Minibinder design against an Exiguobacterium WGR domain-containing protein

The target is a WGR domain-containing protein from Exiguobacterium.

Target sequence, possibly a single domain: MQLIKPINGQNHFWLFEKDGRILYTYHGIIGERLEEPMSEQKFSRFFNLDAYIGELVAEKEKDGYSVVQEADYHEIVVEIFCQDTEYDVIFEHRSNIEEDLNGFLIEIGNGYFFEDDYGPEVIEFVLHIVEPSYVVEPVIEY

Starting binder sequence: MSVSEEELAFLLILAFLVANILEEIFGEDADEDVEIVEEDGRIRLRLPPDGGGREVAIFIDVHPSPSHRRLRRRR

In silico complex, binder last:
Amino acid sequence: MQLIKPINGQNHFWLFEKDGRILYTYHGIIGERLEEPMSEQKFSRFFNLDAYIGELVAEKEKDGYSVVQEADYHEIVVEIFCQDTEYDVIFEHRSNIEEDLNGFLIEIGNGYFFEDDYGPEVIEFVLHIVEPSYVVEPVIEY
Amino acid sequence: MSVSEEELAFLLILAFLVANILEEIFGEDADEDVEIVEEDGRIRLRLPPDGGGREVAIFIDVHPSPSHRRLRRRR
Repeated sequence: MQLIKPINGQNHFWLFEKDGRILYTYHGIIGERLEEPMSEQKFSRFFNLDAYIGELVAEKEKDGYSVVQEADYHEIVVEIFCQDTEYDVIFEHRSNIEEDLNGFLIEIGNGYFFEDDYGPEVIEFVLHIVEPSYVVEPVIEY
Repeated sequence: MSVSEEELAFLLILAFLVANILEEIFGEDADEDVEIVEEDGRIRLRLPPDGGGREVAIFIDVHPSPSHRRLRRRR
């Protein structure tokens, strides 16, 4: 679950990512690399983690953040055209490619890996992107 | 379909990331013979062919929303 708020020409974000009973929380500016989550919290199996995440999201919405909706994402498609041996190698390494692409996007708060697809001579990696433009240091006014 | 300068910069970063991933997979230096071309809002990477049958072409496209059609499966 990702939320954004434009502040002084930059998109600030919160990202809440659940992995089983662990909640990873990220906070930053889209395009600025994060090395680690802001927090990592483990919850018992009896805790309603989904309801808790919903409360966190509602709190950020009160602070002026907006949830990034499915329709608000831009779609970037990485199409790899290849044949024979190269196709087989790339196809067998799809999970590595997906992990690296997803890791990069999460580290800069700019989306996630959505899905792969393939045809006879093409392998596609579909990315959902919050901001398809890359501006490292915009002008800031306070 | 036009791509702004900032969108092109992001696509180039993705293109270099993909090239580096493929270099690791194939064990080659992708920088040496990688061809990067912008066409009609798309980024195209070409890894060099090997022996006349090993061509890899990478296209990176931006779509304004996730309504993009999926590939058809092999017929």

All structures and binding effects described here are computed predictions rather than measurements.

1. R74H changes a residue in the binder's C-terminal tail that has no steady contact with the target. The candidate is about as likely to bind as the starting design, by the model. His74 only grazes target Tyr87, Gly119 and Pro120, probably too lightly to matter. The starting design remains the current lead.

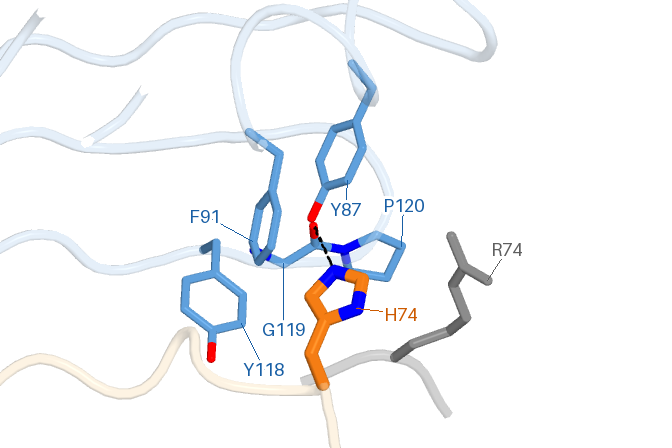
R74H near target Tyr87, Gly119 and Pro120, with the old binder laid onto the new pose (old side chain gray, new one orange, target residues blue). Each close-up shows one of several predicted models, with close polar atoms joined by dashes; some don't hold up in repeat predictions, and the text doesn't count them.

2. R72H replaces another tail arginine, which brushes target Tyr118 and Gly119. Predicted stability is essentially unchanged. His72 skims the same residues, suggesting that the arginine's charge adds little here.

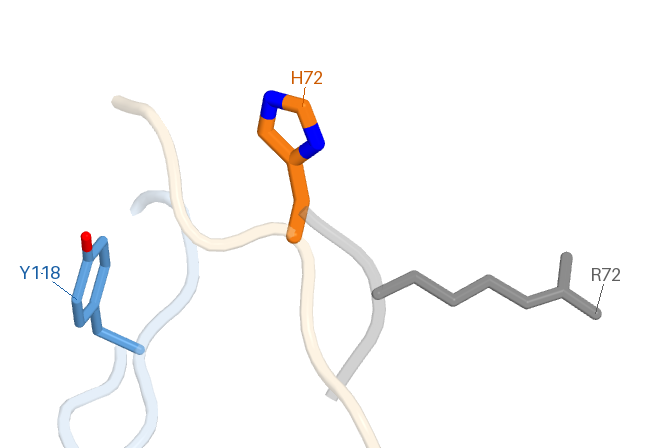
R72H beside target Tyr118.

3. L14K+R74H pairs the earlier tail substitution with one in the binder's first helix, where Leu14 rests against target Ile76, Phe104 and Leu127. The pair is predicted to destabilize the complex, and the binder cannot be placed with confidence. Since R74H alone is neutral, the likely cause is the charge that Lys14 brings to a hydrophobic patch.

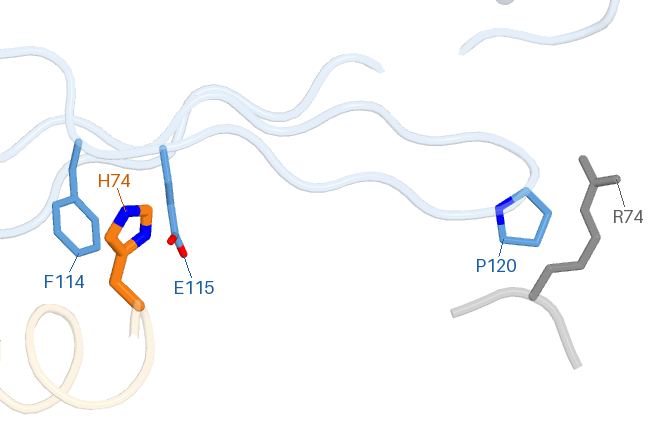
R74H near target Phe114, Glu115 and Pro120, with the candidate laid onto the earlier design's pose.

4. F10Y+I13V+L14N alters one face of that helix. Binder Phe10 lies against target Ile76, Ile129, Pro132 and Tyr134, while binder Ile13 and Leu14 both touch target Phe104. By the model, this candidate is far less likely to bind, and no reliable pose emerges. Adding polar groups to a nonpolar face while shrinking side chains plausibly spoils the packing, though the individual effects cannot be separated.

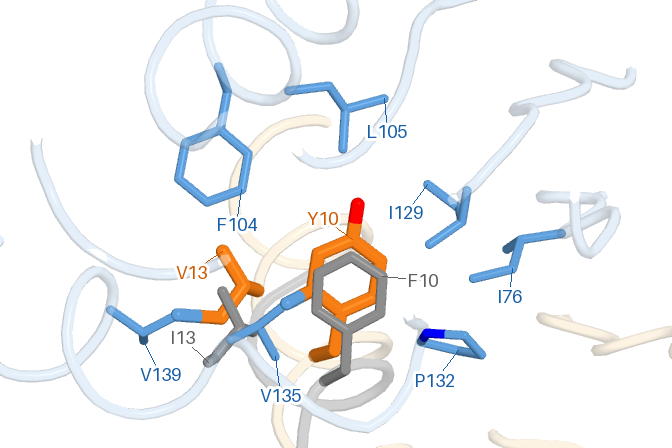
F10Y and I13V among target Ile76, Phe104, Ile129 and Pro132.

5. E6F+L14Y puts aromatic rings in place of binder Glu6, which touches target Ser133 and Val135, and binder Leu14, in the patch around target Phe104. The model rates the candidate less likely to bind and leaves its placement uncertain. Tyrosine may be too bulky or polar for position 14, but Phe6 could also contribute.

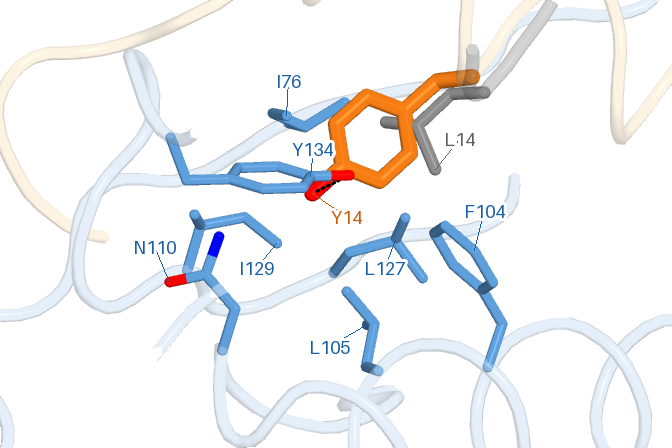
L14Y among target Ile76, Phe104 and Leu127.

6. E6A+E7K removes two acidic side chains early in the binder helix: Glu6, against target Ser133 and Val135, and Glu7, against target Pro132 and Ser133. The complex is predicted to be about as stable as before. Ala6 still meets target Ser133, while Lys7 hardly reaches that loop. Binder Ile13 gains target Ile140, and binder Val56 loses target Cys82. Neither glutamate seems essential.

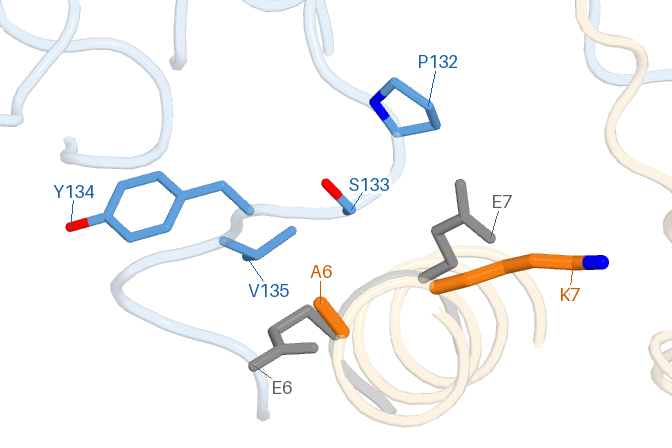
E6A+E7K beside target Pro132, Ser133 and Val135.

7. A57Y enlarges a residue in the binder's third strand whose backbone hydrogen-bonds to that of target Phe81. The substitution is predicted to stabilize the complex, and this candidate becomes the current lead. Tyr57 keeps the backbone bond. Elsewhere, binder Phe10 gains target Ile108, binder Arg42 loses its salt bridge to target Glu79, and binder Leu71 leaves target Tyr118. These contacts do not clearly explain the gain, although tyrosine's greater preference for strands may steady the pairing.

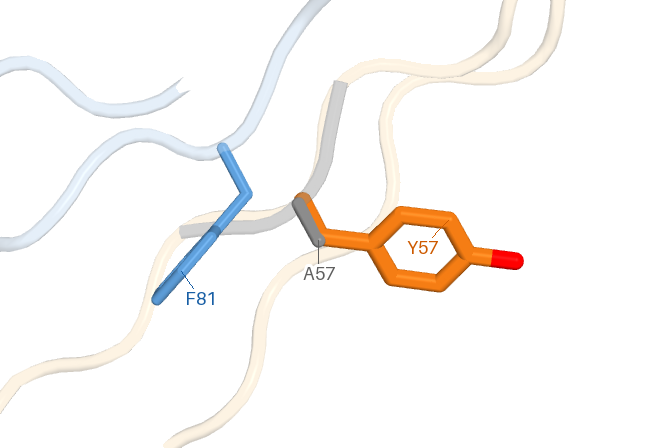
A57Y beside target Phe81.

8. F26Y+S67A+R70Y changes binder Phe26, which sits against target Glu86, Val89 and Ile90, and two tail residues lying loosely near target Glu75. The candidate is less likely to bind than the current lead, by the model. Tyr26 retains the packing and hydrogen-bonds to the backbone of target Glu86, but Ala67 and Tyr70 make no lasting contact, and packing is lost at target Val77, Ile108 and Pro132. The new bond may not repay the cost of removing water from the hydroxyl, or the tail changes may be responsible.

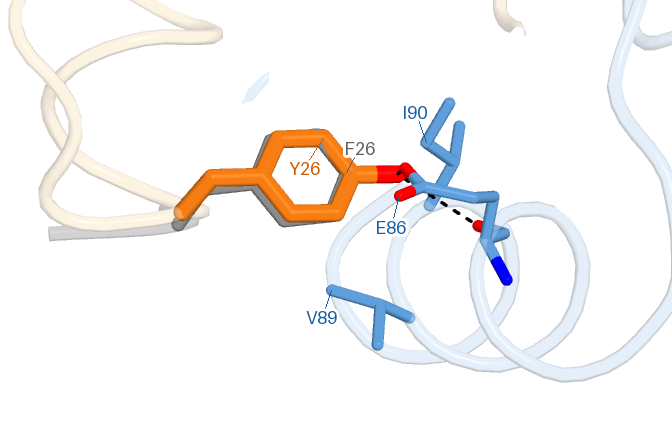
F26Y with target Glu86, Val89 and Ile90.

9. D61T+R72A+R75Q removes three binder charges. Asp61 pairs through its backbone with target Val77 and sits near the like charge of target Glu79; Arg72 now leans on target Asp117; Arg75 skims target Tyr118 through Pro120. Predicted stability hardly moves, so the current lead stays. Thr61 preserves the pairing without the repulsion, but the tail loosens and packing at target Val77 and Ile108 is lost, so gains and losses may cancel.

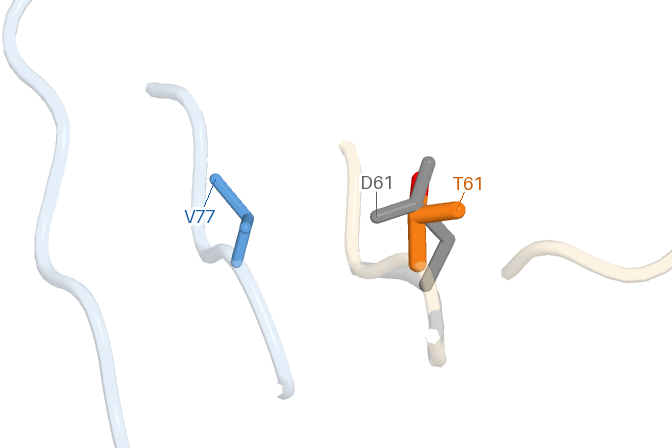
D61T beside target Val77.

10. E7R+L11G+I58L affects both helix and strand. Binder Glu7 touches target Pro132 and Ser133, binder Leu11 covers target Ile76, and binder Ile58 meets target Ile80. Together the substitutions are predicted to destabilize the complex greatly. Arg7 makes only glancing contact, Gly11 has no steady partner, and Leu58 shifts to target Val78. Glycine both removes packing and weakens helices, making it a plausible cause, though the altered fit at position 58 may share the blame.

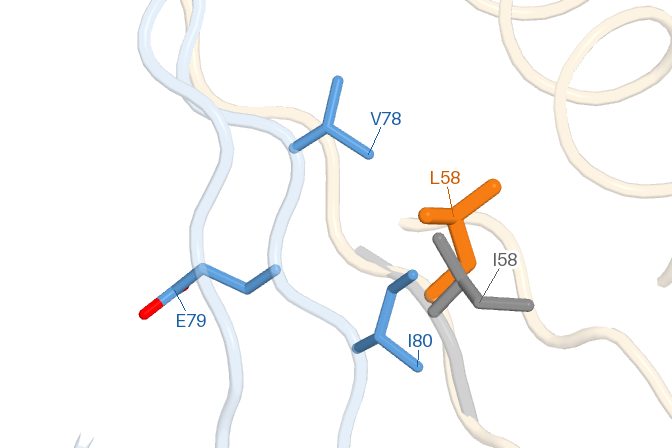
I58L with target Val78, Glu79 and Ile80.

11. Y57W+R70E changes binder Tyr57, paired with target Phe81, and binder Arg70, in faint contact with target Glu75, Asp117 and Val126. The model finds binding about equally likely. Trp57 holds the backbone bond and Glu70 has no settled contact, suggesting that position 57 accepts either large aromatic.

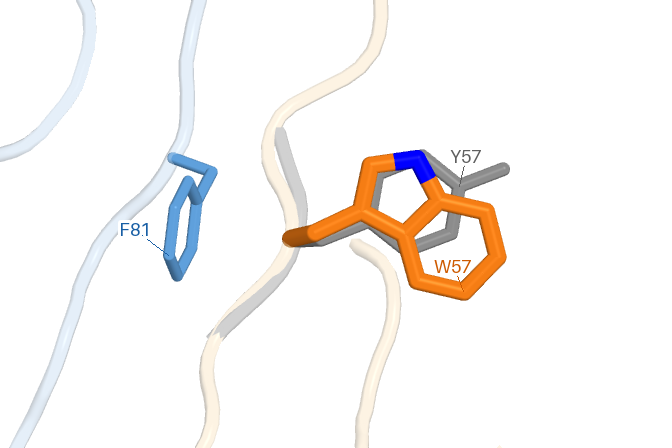
Y57W beside target Phe81.

12. I25L swaps isomers where the binder helix lies against His93 and Ile97 of a target helix. No real change in stability is predicted. Leu25 reaches the same residues, so this site seems tolerant of where an aliphatic side chain branches.

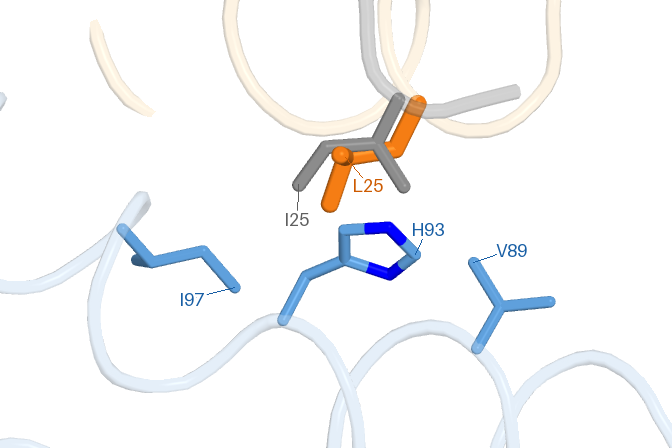
I25L with target Val89, His93 and Ile97.

13. G53H+I58K replaces a binder loop glycine that grazes target Glu86 and the strand isoleucine that contacts target Ile80. This candidate is much less likely to bind, by the model. The binder adopts a different pose in which neither new residue holds a contact. Lysine at a hydrophobic strand position probably disfavors the original arrangement, although losing glycine's flexibility could matter too.

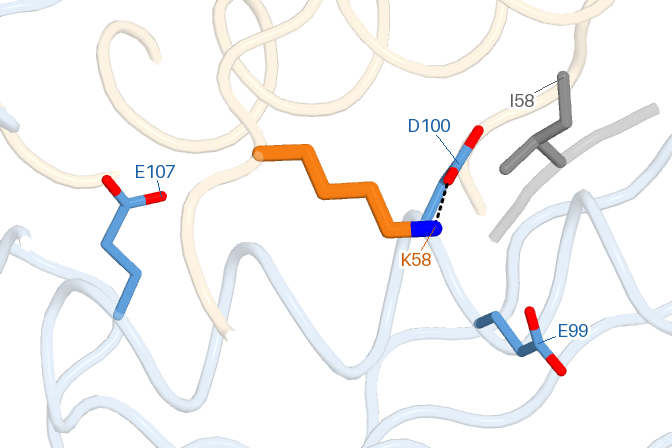
I58K with target Glu99, Asp100 and Glu107, the old binder laid onto the new pose.

14. E7M puts a nonpolar side chain where binder Glu7 meets target Pro132 and Ser133. The predicted effect is neutral. Met7 retains contact with target Pro132 only, and the added hydrophobicity apparently brings no net benefit.

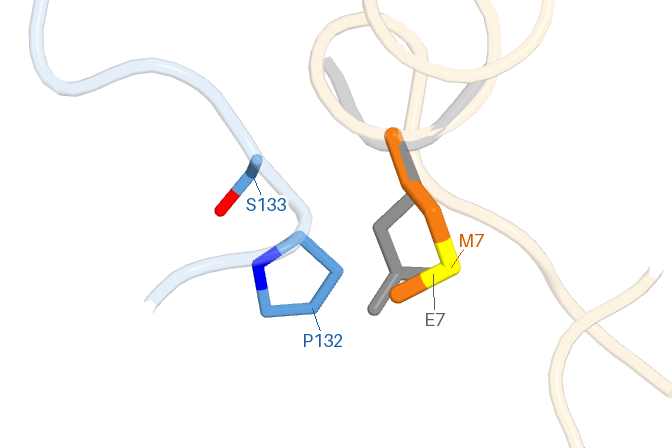
E7M beside target Pro132 and Ser133.

15. E7A shortens the same glutamate, next to target Pro132 and Ser133, to a methyl group. By the model, the likelihood of binding stays about level. Ala7 scarcely reaches either residue, which suggests that these contacts contribute little. The current lead still carries only A57Y.

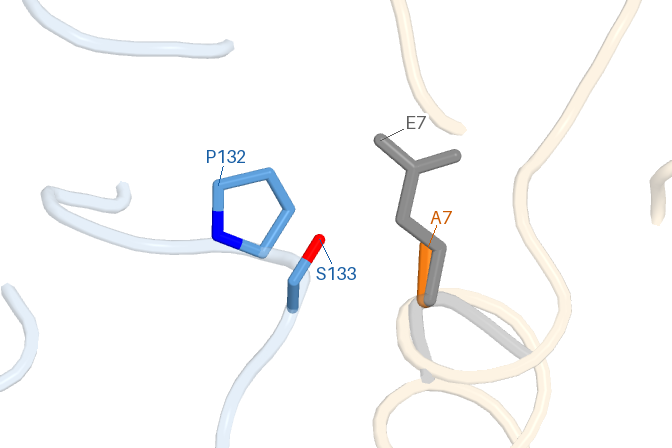
E7A beside target Pro132 and Ser133.

16. L14I+I58V makes conservative changes at binder Leu14, against target Ile76, Phe104 and Leu127, and binder Ile58, against target Ile80. The pair is predicted to stabilize the complex and joins A57Y in the current lead. Ile14 keeps target Phe104 and Leu127 but gives up Ile76, and Val58 stays on target Ile80. Binder Asp61 is also no longer close to target Glu79. Compact branched side chains may let helix and strand settle more comfortably, but neither substitution is tested alone.

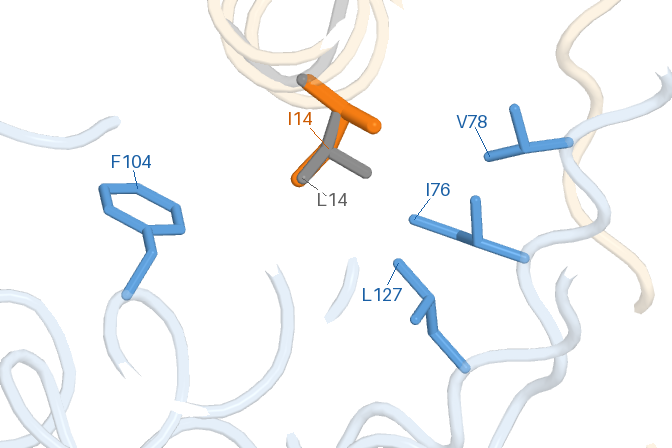
L14I among target Ile76, Val78, Phe104 and Leu127.

17. E6L+H68K changes binder Glu6, on target Ser133 and Val135, and binder His68, which now only brushes target Glu75. Predicted stability roughly matches that of the current lead. Leu6 keeps the glutamate's partners and Lys68 finds no steady one, consistent with both positions being peripheral.

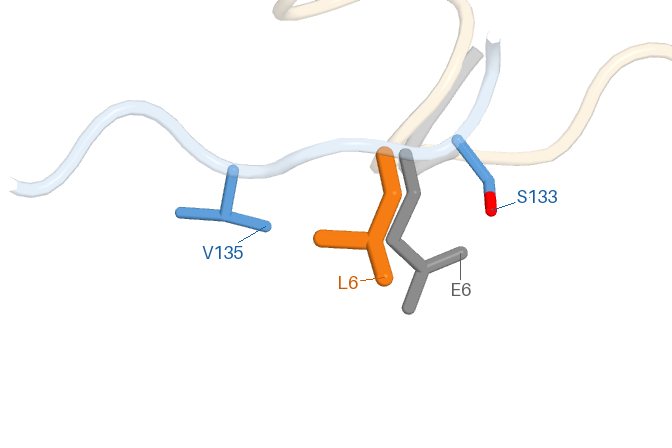
E6L beside target Ser133 and Val135.

18. F59Y adds a hydroxyl to binder Phe59, which pairs with the backbone of target Glu79 and rests on target Phe81. The candidate is about as likely to bind, by the model, and is not carried forward. Tyr59 preserves both interactions, so the ring probably does the packing while the hydroxyl adds little.

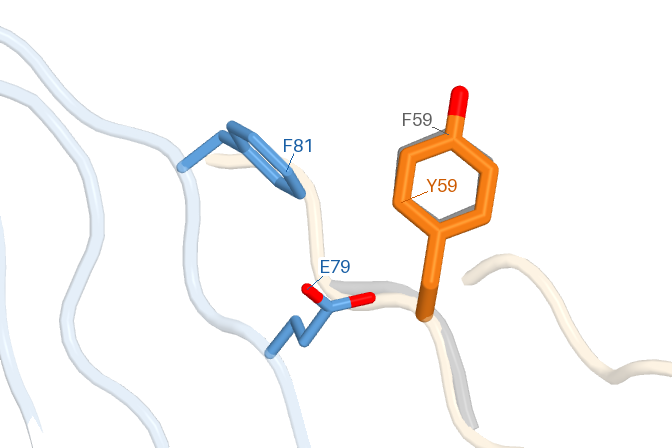
F59Y with target Glu79 and Phe81.

19. I13E+D50R+D61T changes binder Ile13, which touches target Phe104; binder Asp50, a loop residue without steady target contact; and binder Asp61, paired with target Val77. The combination is predicted to stabilize the complex and becomes the current lead. Glu13 hydrogen-bonds to target Tyr134, while binder Phe10 picks up target Phe104 and releases Ile108. Arg50 remains unengaged, and Thr61 keeps the backbone pairing. The new hydrogen bond, threonine's strand preference and a lower negative charge facing an acidic target may each help. None is isolated, and D61T also appears in the neutral candidate 9.

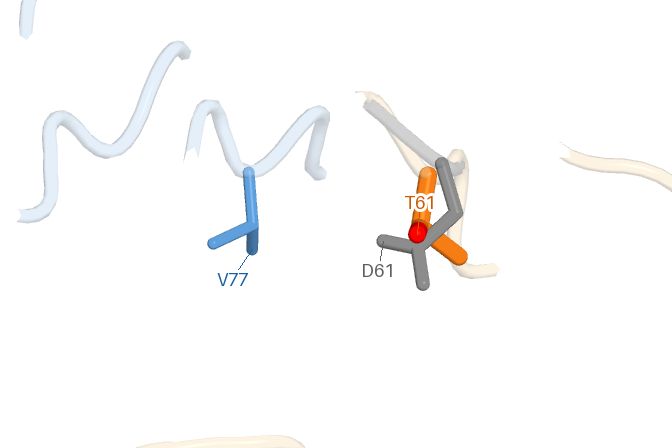
D61T beside target Val77.

The best design overall is candidate 19, which carries I13E+L14I+D50R+A57Y+I58V+D61T. By the model, it is far more likely to bind than the starting design, and its interface is predicted with confidence.

Final binder sequence: MSVSEEELAFLLEIAFLVANILEEIFGEDADEDVEIVEEDGRIRLRLPPRGGGREVYVFITVHPSPSHRRLRRRR

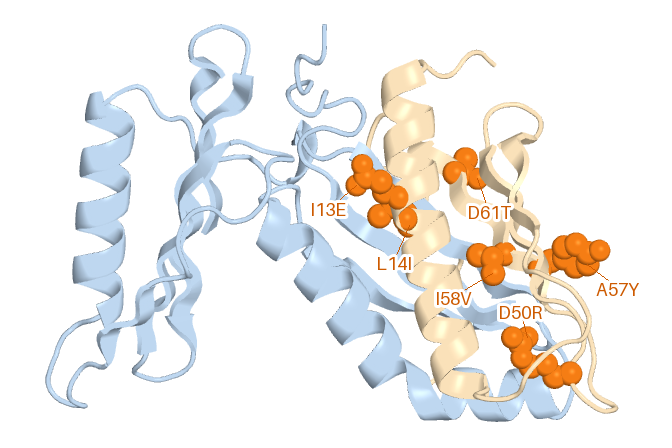
The whole final complex, with the target pale blue, the binder pale orange and side chains that differ from the start as orange spheres.

The predictions favor a binder that pairs a strand with the target's sheet and lays a largely hydrophobic helix face beside it. Binder positions 57, 59, 61 and 63 form backbone hydrogen bonds to target Phe81, Glu79, Val77 and Glu75, respectively. Aromatics suit 57 and 59, and threonine fits at 61. Between them, binder Val58, Ile60 and Val62 supply branched nonpolar side chains for target Ile80, Val78 and Ile76.

On the binder helix, the favored design uses Phe10, Leu11, Leu17 and Val18 to cover the patch around target Ile76, Val78 and Phe104. Binder Ile21, Leu22, Ile25 and Phe26 follow the target helix from Glu86 to Asp100. Position 14 does best with isoleucine or leucine, even though Ile14 is not among the final design's steady contacts, and position 13 accepts a glutamate reaching target Tyr134. Binder positions 6 and 7 and much of the tail tolerate varied side chains.

The predictions argue against lysine at binder position 14. With less certainty, because these come only in combinations, they also disfavor asparagine or tyrosine at 14, glycine at 11, lysine or leucine at 58, and tyrosine at 10 or 26.